User: A valine on a loop, between a histidine and a threonine, marks this site on an HNH endonuclease from Bacillota. How does the starting minibinder meet it?

Target: MENPLHGETTEYNDNRVSLYVGQNGKCSITGEQLQISNMETHHKVSRKDGGKDEYKNLTLIILDIHKLIHAVTEEVVQKYMNKVRKFIDAKNLIKLNKLRNLVGNCELYID

Starting binder: SLEEELYKAIKDKKMAKFLKKVADPLLEKGKDMYEKIDDIVEEMVHEEPKNAKITRNLTRKMTKMAKNPKEYPELKSILEKMLQKIPQ

Modelled complex:
Amino acid sequence: MENPLHGETTEYNDNRVSLYVGQNGKCSITGEQLQISNMETHHKVSRKDGGKDEYKNLTLIILDIHKLIHAVTEEVVQKYMNKVRKFIDAKNLIKLNKLRNLVGNCELYID
Amino acid sequence: SLEEELYKAIKDKKMAKFLKKVADPLLEKGKDMYEKIDDIVEEMVHEEPKNAKITRNLTRKMTKMAKNPKEYPELKSILEKMLQKIPQ
């Protein structure tokens, strides 16, 4: 199968495989098992903002974390945080907030 | 003030397009308002990452006012005036 118009770079695909192995097939934030239905390859710095496909700029996360990285309204934040709350300790919150900061979003707090 | 920030922001064509889009769910206040707003913000930030911080800051201010019944009439008035100043 080919993707001739919007094919991903060889570097991108190689790094996705390396990330999957390095993360033991788990979300880098929650530690939950990555499945085809919920896996996202996330650029820490977006391509449009100058980010590249190198290993250090990519991470594998679940969809709910991808939503939390970009979420702006309190109601959307609460919705997705409720889905992953049991996996978000202080250490994982720091990791999530680092990804949010890199895309120009504010930090989240857990009371 | 939010009104002053919005009038400055609409001078940029991309921000004006975003603000016109996000005004719709804010004025409608349907049950899916917040999901619609977050989707519009995500699209804007993806296309204009340099505007990510101001886009999100303005959105937080507007949604906070929309959630407060005492402040919503003021927000509605601000949005209606803003829309009148955006061409087409």
């Amino acid at each position: 199968m080919e993707n001739p118009l919007h094919g991903e770079t060889t570097e991108y695909n190689d790094n996705r495989v390396s990330l999957y192995v390095g993360q033991n097939g788990k979300c880098s934030i929650t530690g939950e098992q990555l499945q085809i239905s919920n896996m996202e390859t996330h650029h820490k710095v977006s391509r449009k903002d100058g980010g590249k496909d190198e290993y250090k700029n990519l991470t594998l996360i679940i969809l709910d974390i991808h939503k939390l990285i970009h979420a702006v309204t309190e109601e959307v934040v609460q919705k997705y945080m409720n889905k992953v709350r049991k996996f978000i300790d202080a250490k994982n919150l720091i990791k999530l907030n680092k990804l949010r900061n890199l895309v120009g979003n504010c930090e989240l707090y857990i009371d | 003030s939010l009104e002053e920030e919005l009038y400055k922001a609409i001078k940029d064509k991309k921000m004006a397009k975003f603000l016109k889009k996000v005004a719709d769910p804010l004025l409608e206040k349907g049950k899916d308002m917040y999901e619609k707003i977050d989707d519009i913000v995500e699209e804007m930030v993806h296309e204009e990452p340099k505007n990510a911080k101001i886009t999100r800051n303005l959105t937080r201010k507007m949604t906070k006012m929309a959630k407060n019944p005492k402040e919503y009439p003021e927000l509605k008035s601000i949005l209606e005036k803003m829309l009148q100043k955006i061409p087409q």

Reply: Its third and fourth helices flank the target's V72 and T73. The structures and outcomes here all come from prediction, so they are plausible estimates rather than measurements. Each step changes the binder and is compared with the running best, initially the starting design.

User: What does E47R/R60K do? E47 grazes the target's K48, while R60 lies against target V72 and C106, near R100, and hydrogen-bonds to N105.

Reply: It ranks far lower, with no reliable pose. Lysine may not reproduce arginine's hydrogen bonding, and R47 could repel the target's K48.

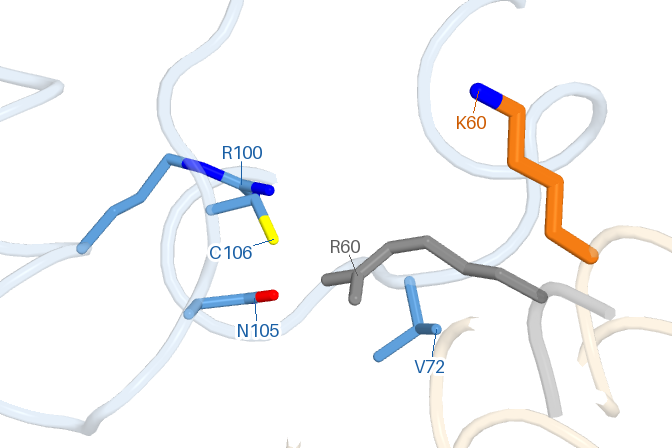
R60K beside target V72, R100, N105 and C106, with the old side chain gray, the new one orange and target residues blue. Only one of the repeated predictions is pictured each time, with dashes for its possible hydrogen bonds; the description keeps to bonds found in a majority of the models.

User: And V41M/E42S? V41 rests on the target's V72, and E42 on its H70.

Reply: The pair is computed to be strongly unfavorable, and its placement is uncertain. Methionine may crowd the target's valine, while serine may fall short of the histidine.

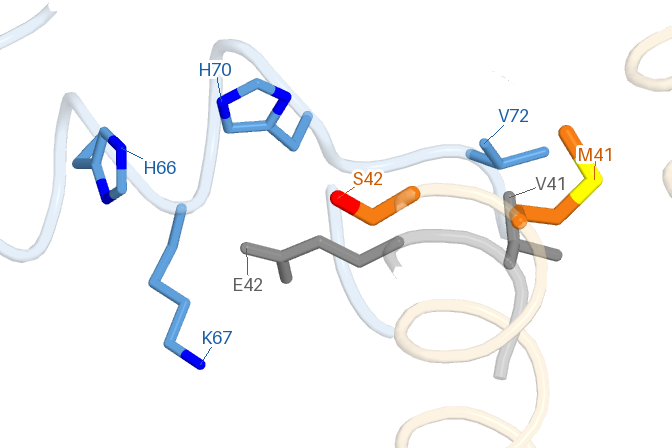
V41M/E42S with target H66, K67, H70 and V72.

User: V45A/E47M alters residues that only brush target V103 and K48, respectively. What happens?

Reply: It underperforms badly in silico, finding no dependable pose. Such light contacts hardly explain that, though methionine gives up a charge complementary to the target's lysine.

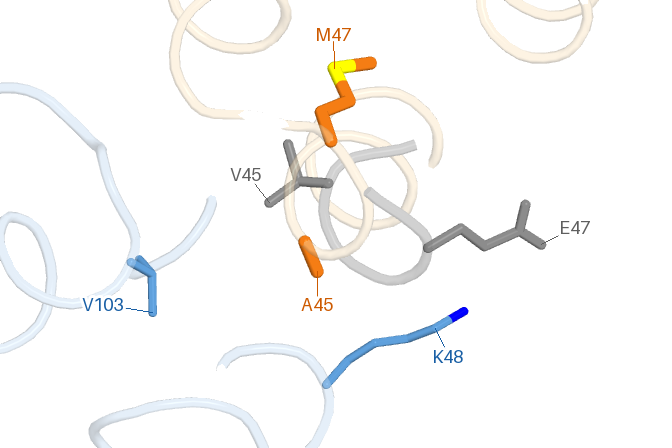
V45A/E47M overlaid on the earlier pose, with target K48 and V103.

User: What about D38I/P49A? D38 hydrogen-bonds to the backbone of target V72 and T73, bonds to T73 itself and touches V76. P49 sits against target K48 and D49.

Reply: This is expected to be a much weaker binder, with no convincing placement. Isoleucine's side chain cannot hydrogen-bond, a likely cost, and losing proline may also loosen the binder's loop.

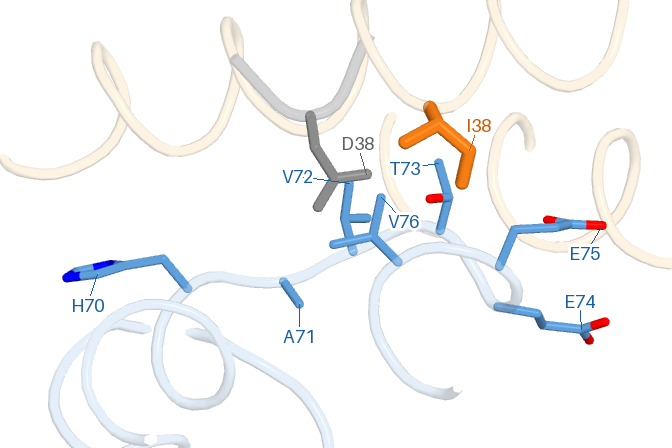
D38I overlaid on the earlier pose, with target H70 through V76.

User: In I37P/D39N, I37 starts against the target's T73, and D39 just reaches its K67. How does that fare?

Reply: The modelled interface deteriorates sharply. The binder adopts another pose, where neither new residue keeps a steady contact. Proline plausibly disrupts the third helix.

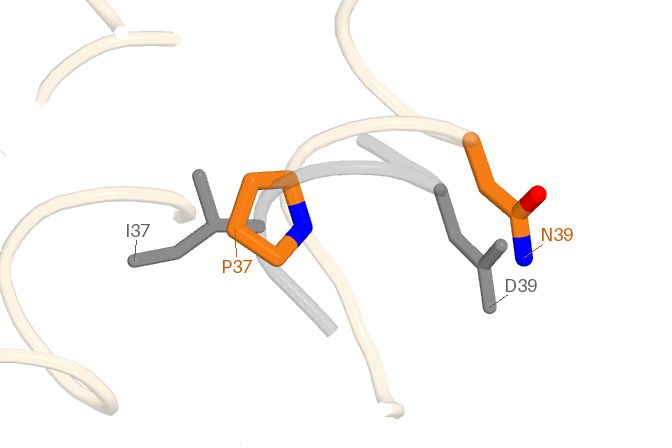
I37P/D39N, with the old binder overlaid on the new pose.

User: And P49F/R56H? P49 meets target K48 and D49, while R56 lies on target V72 and N105 and hydrogen-bonds to the V103 backbone.

Reply: It ranks much lower, and the pose is unresolved. Histidine may lack the reach needed, or phenylalanine may fit the loop poorly.

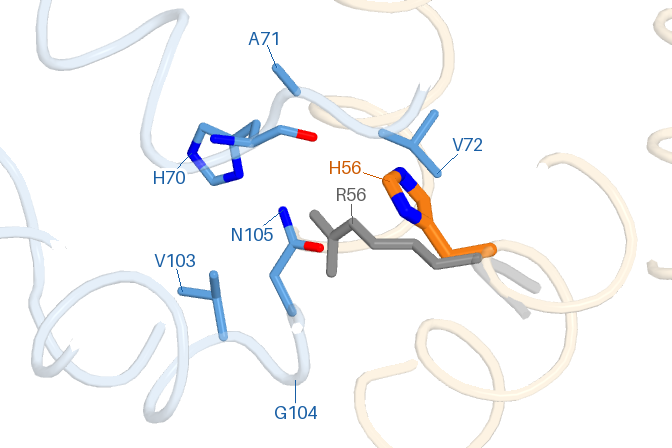
R56H overlaid on the earlier pose, with target H70 to V72 and V103 to N105.

User: R56Y/K64Y replaces that same arginine, plus a lysine with no lasting target contact. What follows?

Reply: A large drop in rank. The pose shifts, with Y56 hydrogen-bonding to target H70 and lying against V72, G104 and N105. Y64 makes no steady contact, so the contacts leave the drop unexplained.

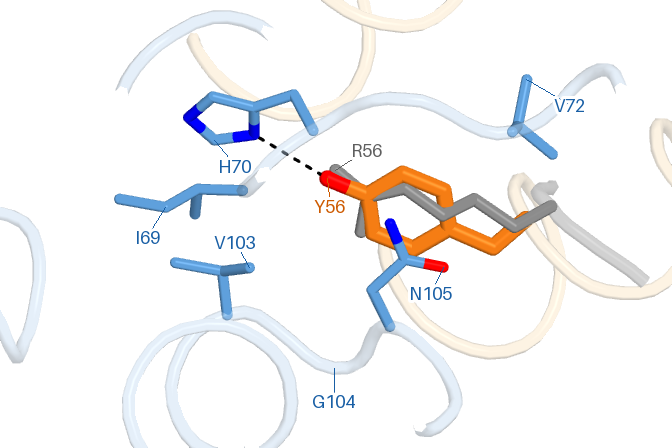
R56Y with target H70, V72, G104 and N105.

User: How about V41L/T63S, where V41 covers the target's V72 and T63 its T73?

Reply: It is computed to be highly unfavorable. Both contacts persist, and R56 gains a hydrogen bond to the target's G104 backbone, but R60 loses its bond to target N105. Small differences in shape may reposition the fourth helix.

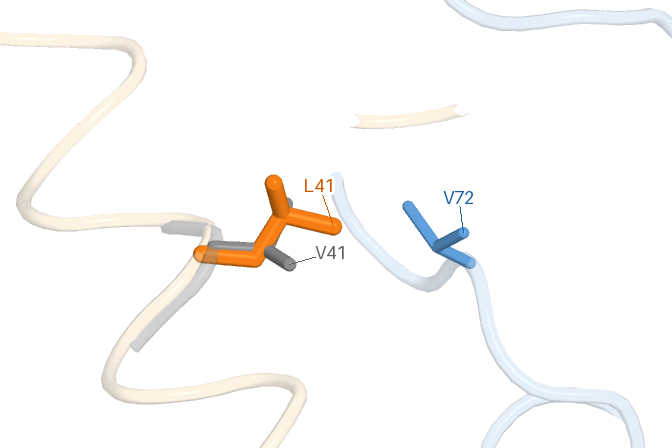
V41L with target V72.

User: V41I/H46Y enlarges the valine facing target V72 and swaps a histidine that skims target K48. What is the result?

Reply: It falls far behind in silico, without a trustworthy pose. Even an extra methyl group may crowd the target's V72, though this pair cannot separate the changes.

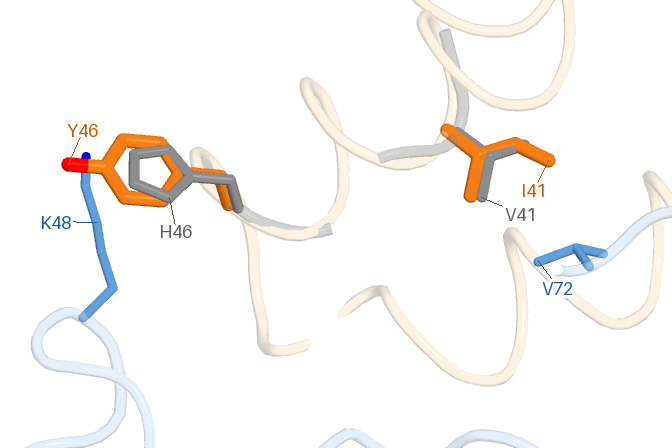
V41I/H46Y with target K48 and V72.

User: And I37F/E47R, replacing the isoleucine on target T73 and the glutamate at the edge of target K48?

Reply: A far weaker binder is expected, and no pose is well supported. The ring may be too bulky, and arginine again brings positive charge toward a lysine.

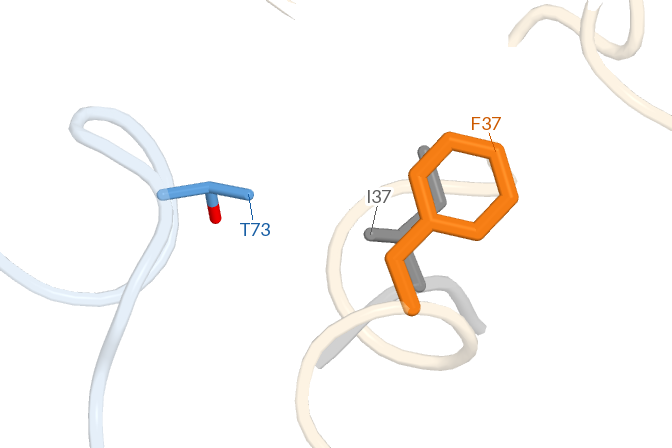
I37F with target T73.

User: What of Y34R/A52I? Y34 leans on target T73 and hydrogen-bonds to E75, while A52 lightly touches target V103 and G104.

Reply: It ranks well below the running best, with its position in doubt. Arginine could pair with the target's E75 but sacrifices the aromatic ring, and isoleucine may need more room than alanine leaves.

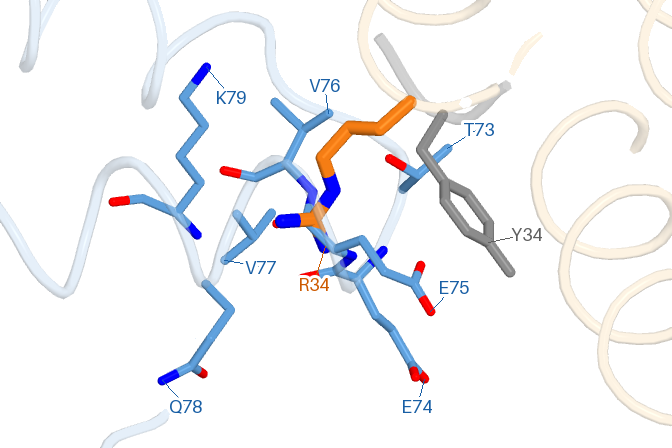
Y34R overlaid on the earlier pose, with target T73 through K79.

User: In I37L/K67R, I37 contacts target T73, and the binder's K67 forms salt bridges with target E74 and E75. How does it compare?

Reply: It underperforms in silico, though less severely than the earlier variants. R67 keeps the bridges, while L37 only grazes the target's T73, suggesting that isoleucine's branching fits better.

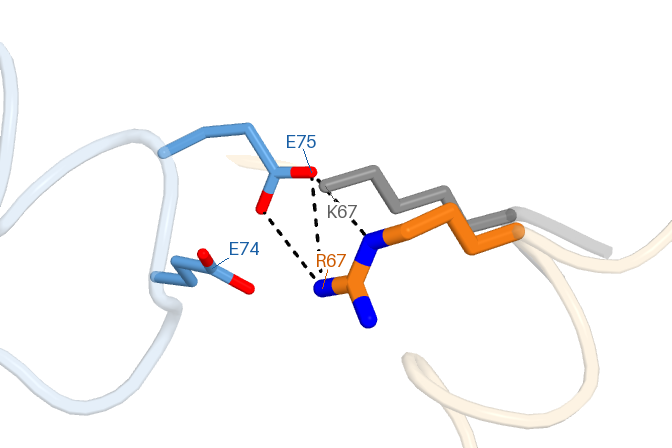
K67R with target E74 and E75.

User: And V41A/R56E? Both old residues touch target V72, and R56 also reaches target V103 and N105.

Reply: The modelled interface deteriorates greatly. E56 forms a salt bridge with target R100 and a hydrogen bond to the C106 backbone. However, A41 scarcely reaches target V72, and R60 loses its contact there and its bond to target N105. Those losses probably outweigh the gains.

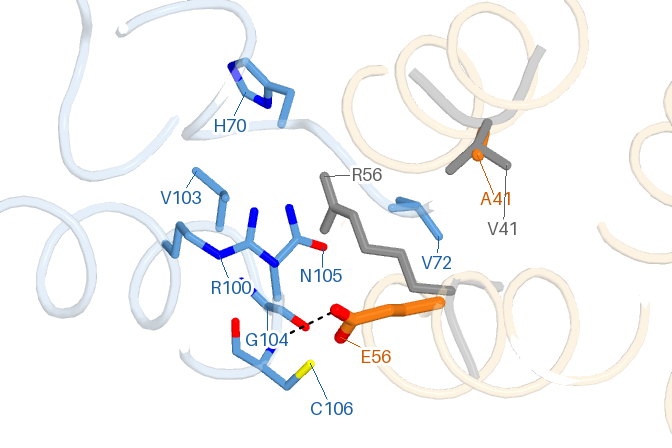
V41A/R56E with target V72, R100, N105 and C106.

User: D38M/E42D replaces the aspartate bonded to target V72 and T73 and shortens the glutamate on target H70. What happens?

Reply: It is computed to be very unfavorable, with no settled pose. Like isoleucine, methionine cannot replace the carboxylate's hydrogen bonds, and D42 may be too short. The starting design remains the running best.

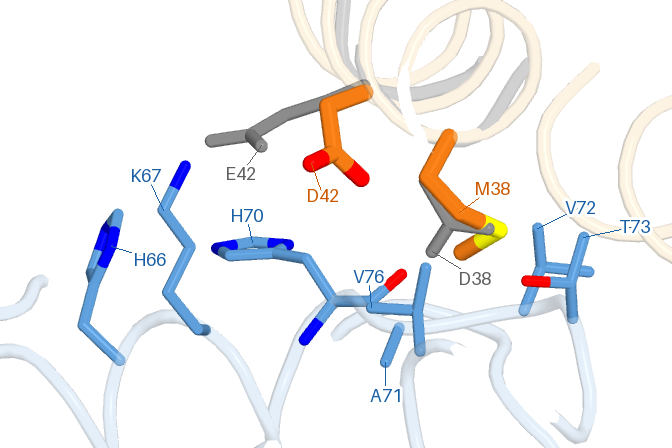
D38M/E42D overlaid on the earlier pose, with target H70, V72, T73 and V76.

User: What about R56Y/E71K? R56 still meets target V72, V103 and N105, and E71 has no steady target contact.

Reply: This ranks higher and becomes the running best. Y56 hydrogen-bonds to target H70 and lies against V72, G104 and N105, while E42 gains a salt bridge to the target's K67. K71 makes no lasting contact. The ring seems to suit this surface, but it made the same contacts in R56Y/K64Y, so the accompanying change evidently matters and tyrosine alone cannot take credit.

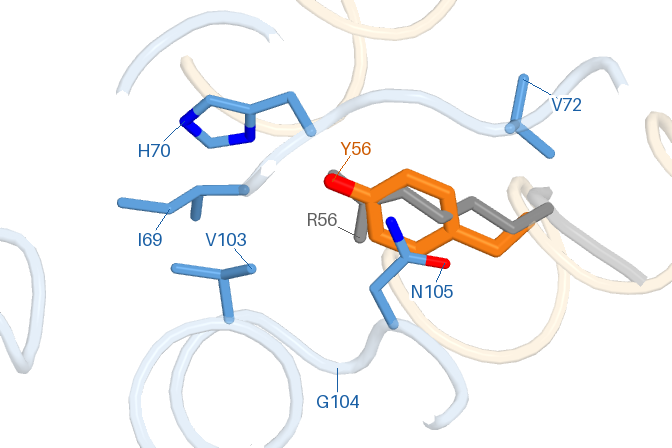
R56Y with target H70, V72, G104 and N105.

User: On that background, what does P25V/H46Y do? P25, in the second helix, has no steady target contact, and H46 skims target K48.

Reply: It outperforms the running best in silico and is carried forward. V25 makes no steady contact and Y46 still only skims the lysine, so contacts do not explain the gain. Removing proline might stabilize the helix. H46Y's presence here also hints that V41I was the earlier problem, although the backgrounds differ.

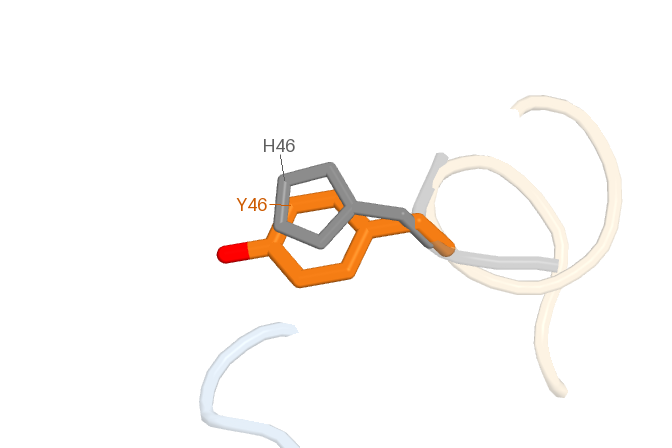
H46Y on the binder.

User: Which design is best overall, and what does this target want?

Reply: The best carries P25V/H46Y/R56Y/E71K, ranks above the start and has a confidently predicted interface.

Final binder: SLEEELYKAIKDKKMAKFLKKVADVLLEKGKDMYEKIDDIVEEMVYEEPKNAKITYNLTRKMTKMAKNPKKYPELKSILEKMLQKIPQ

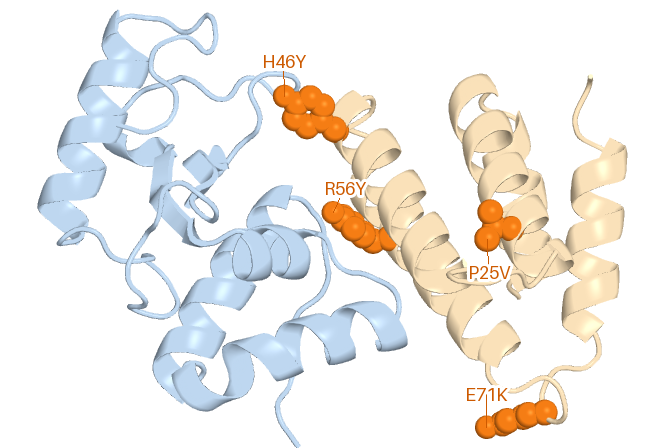
The final complex, with the target pale blue, the binder pale orange and changed side chains as orange spheres.

The predictions favor a close fit around the target's V72 and T73. Binder D38 supplies a carboxylate for backbone hydrogen bonds, surrounded by compact, branched I37, V41, T59 and T63 and aromatic Y34. In the best design, Y56 spans from target H70 to N105, R60 hydrogen-bonds to target N105, and P49 rests on target K48 and D49.

Around that core, they favor complementary charges. Binder E35 pairs with target K79, D39 and E42 with target K67, and E47 with target K48, while the binder's own K67 meets target E74 and E75.

They argue against hydrophobic replacements for D38, resizing V41, proline or different bulk at 37, and losing the negative charge at 47. Since every change came with a partner, these preferences remain inferences.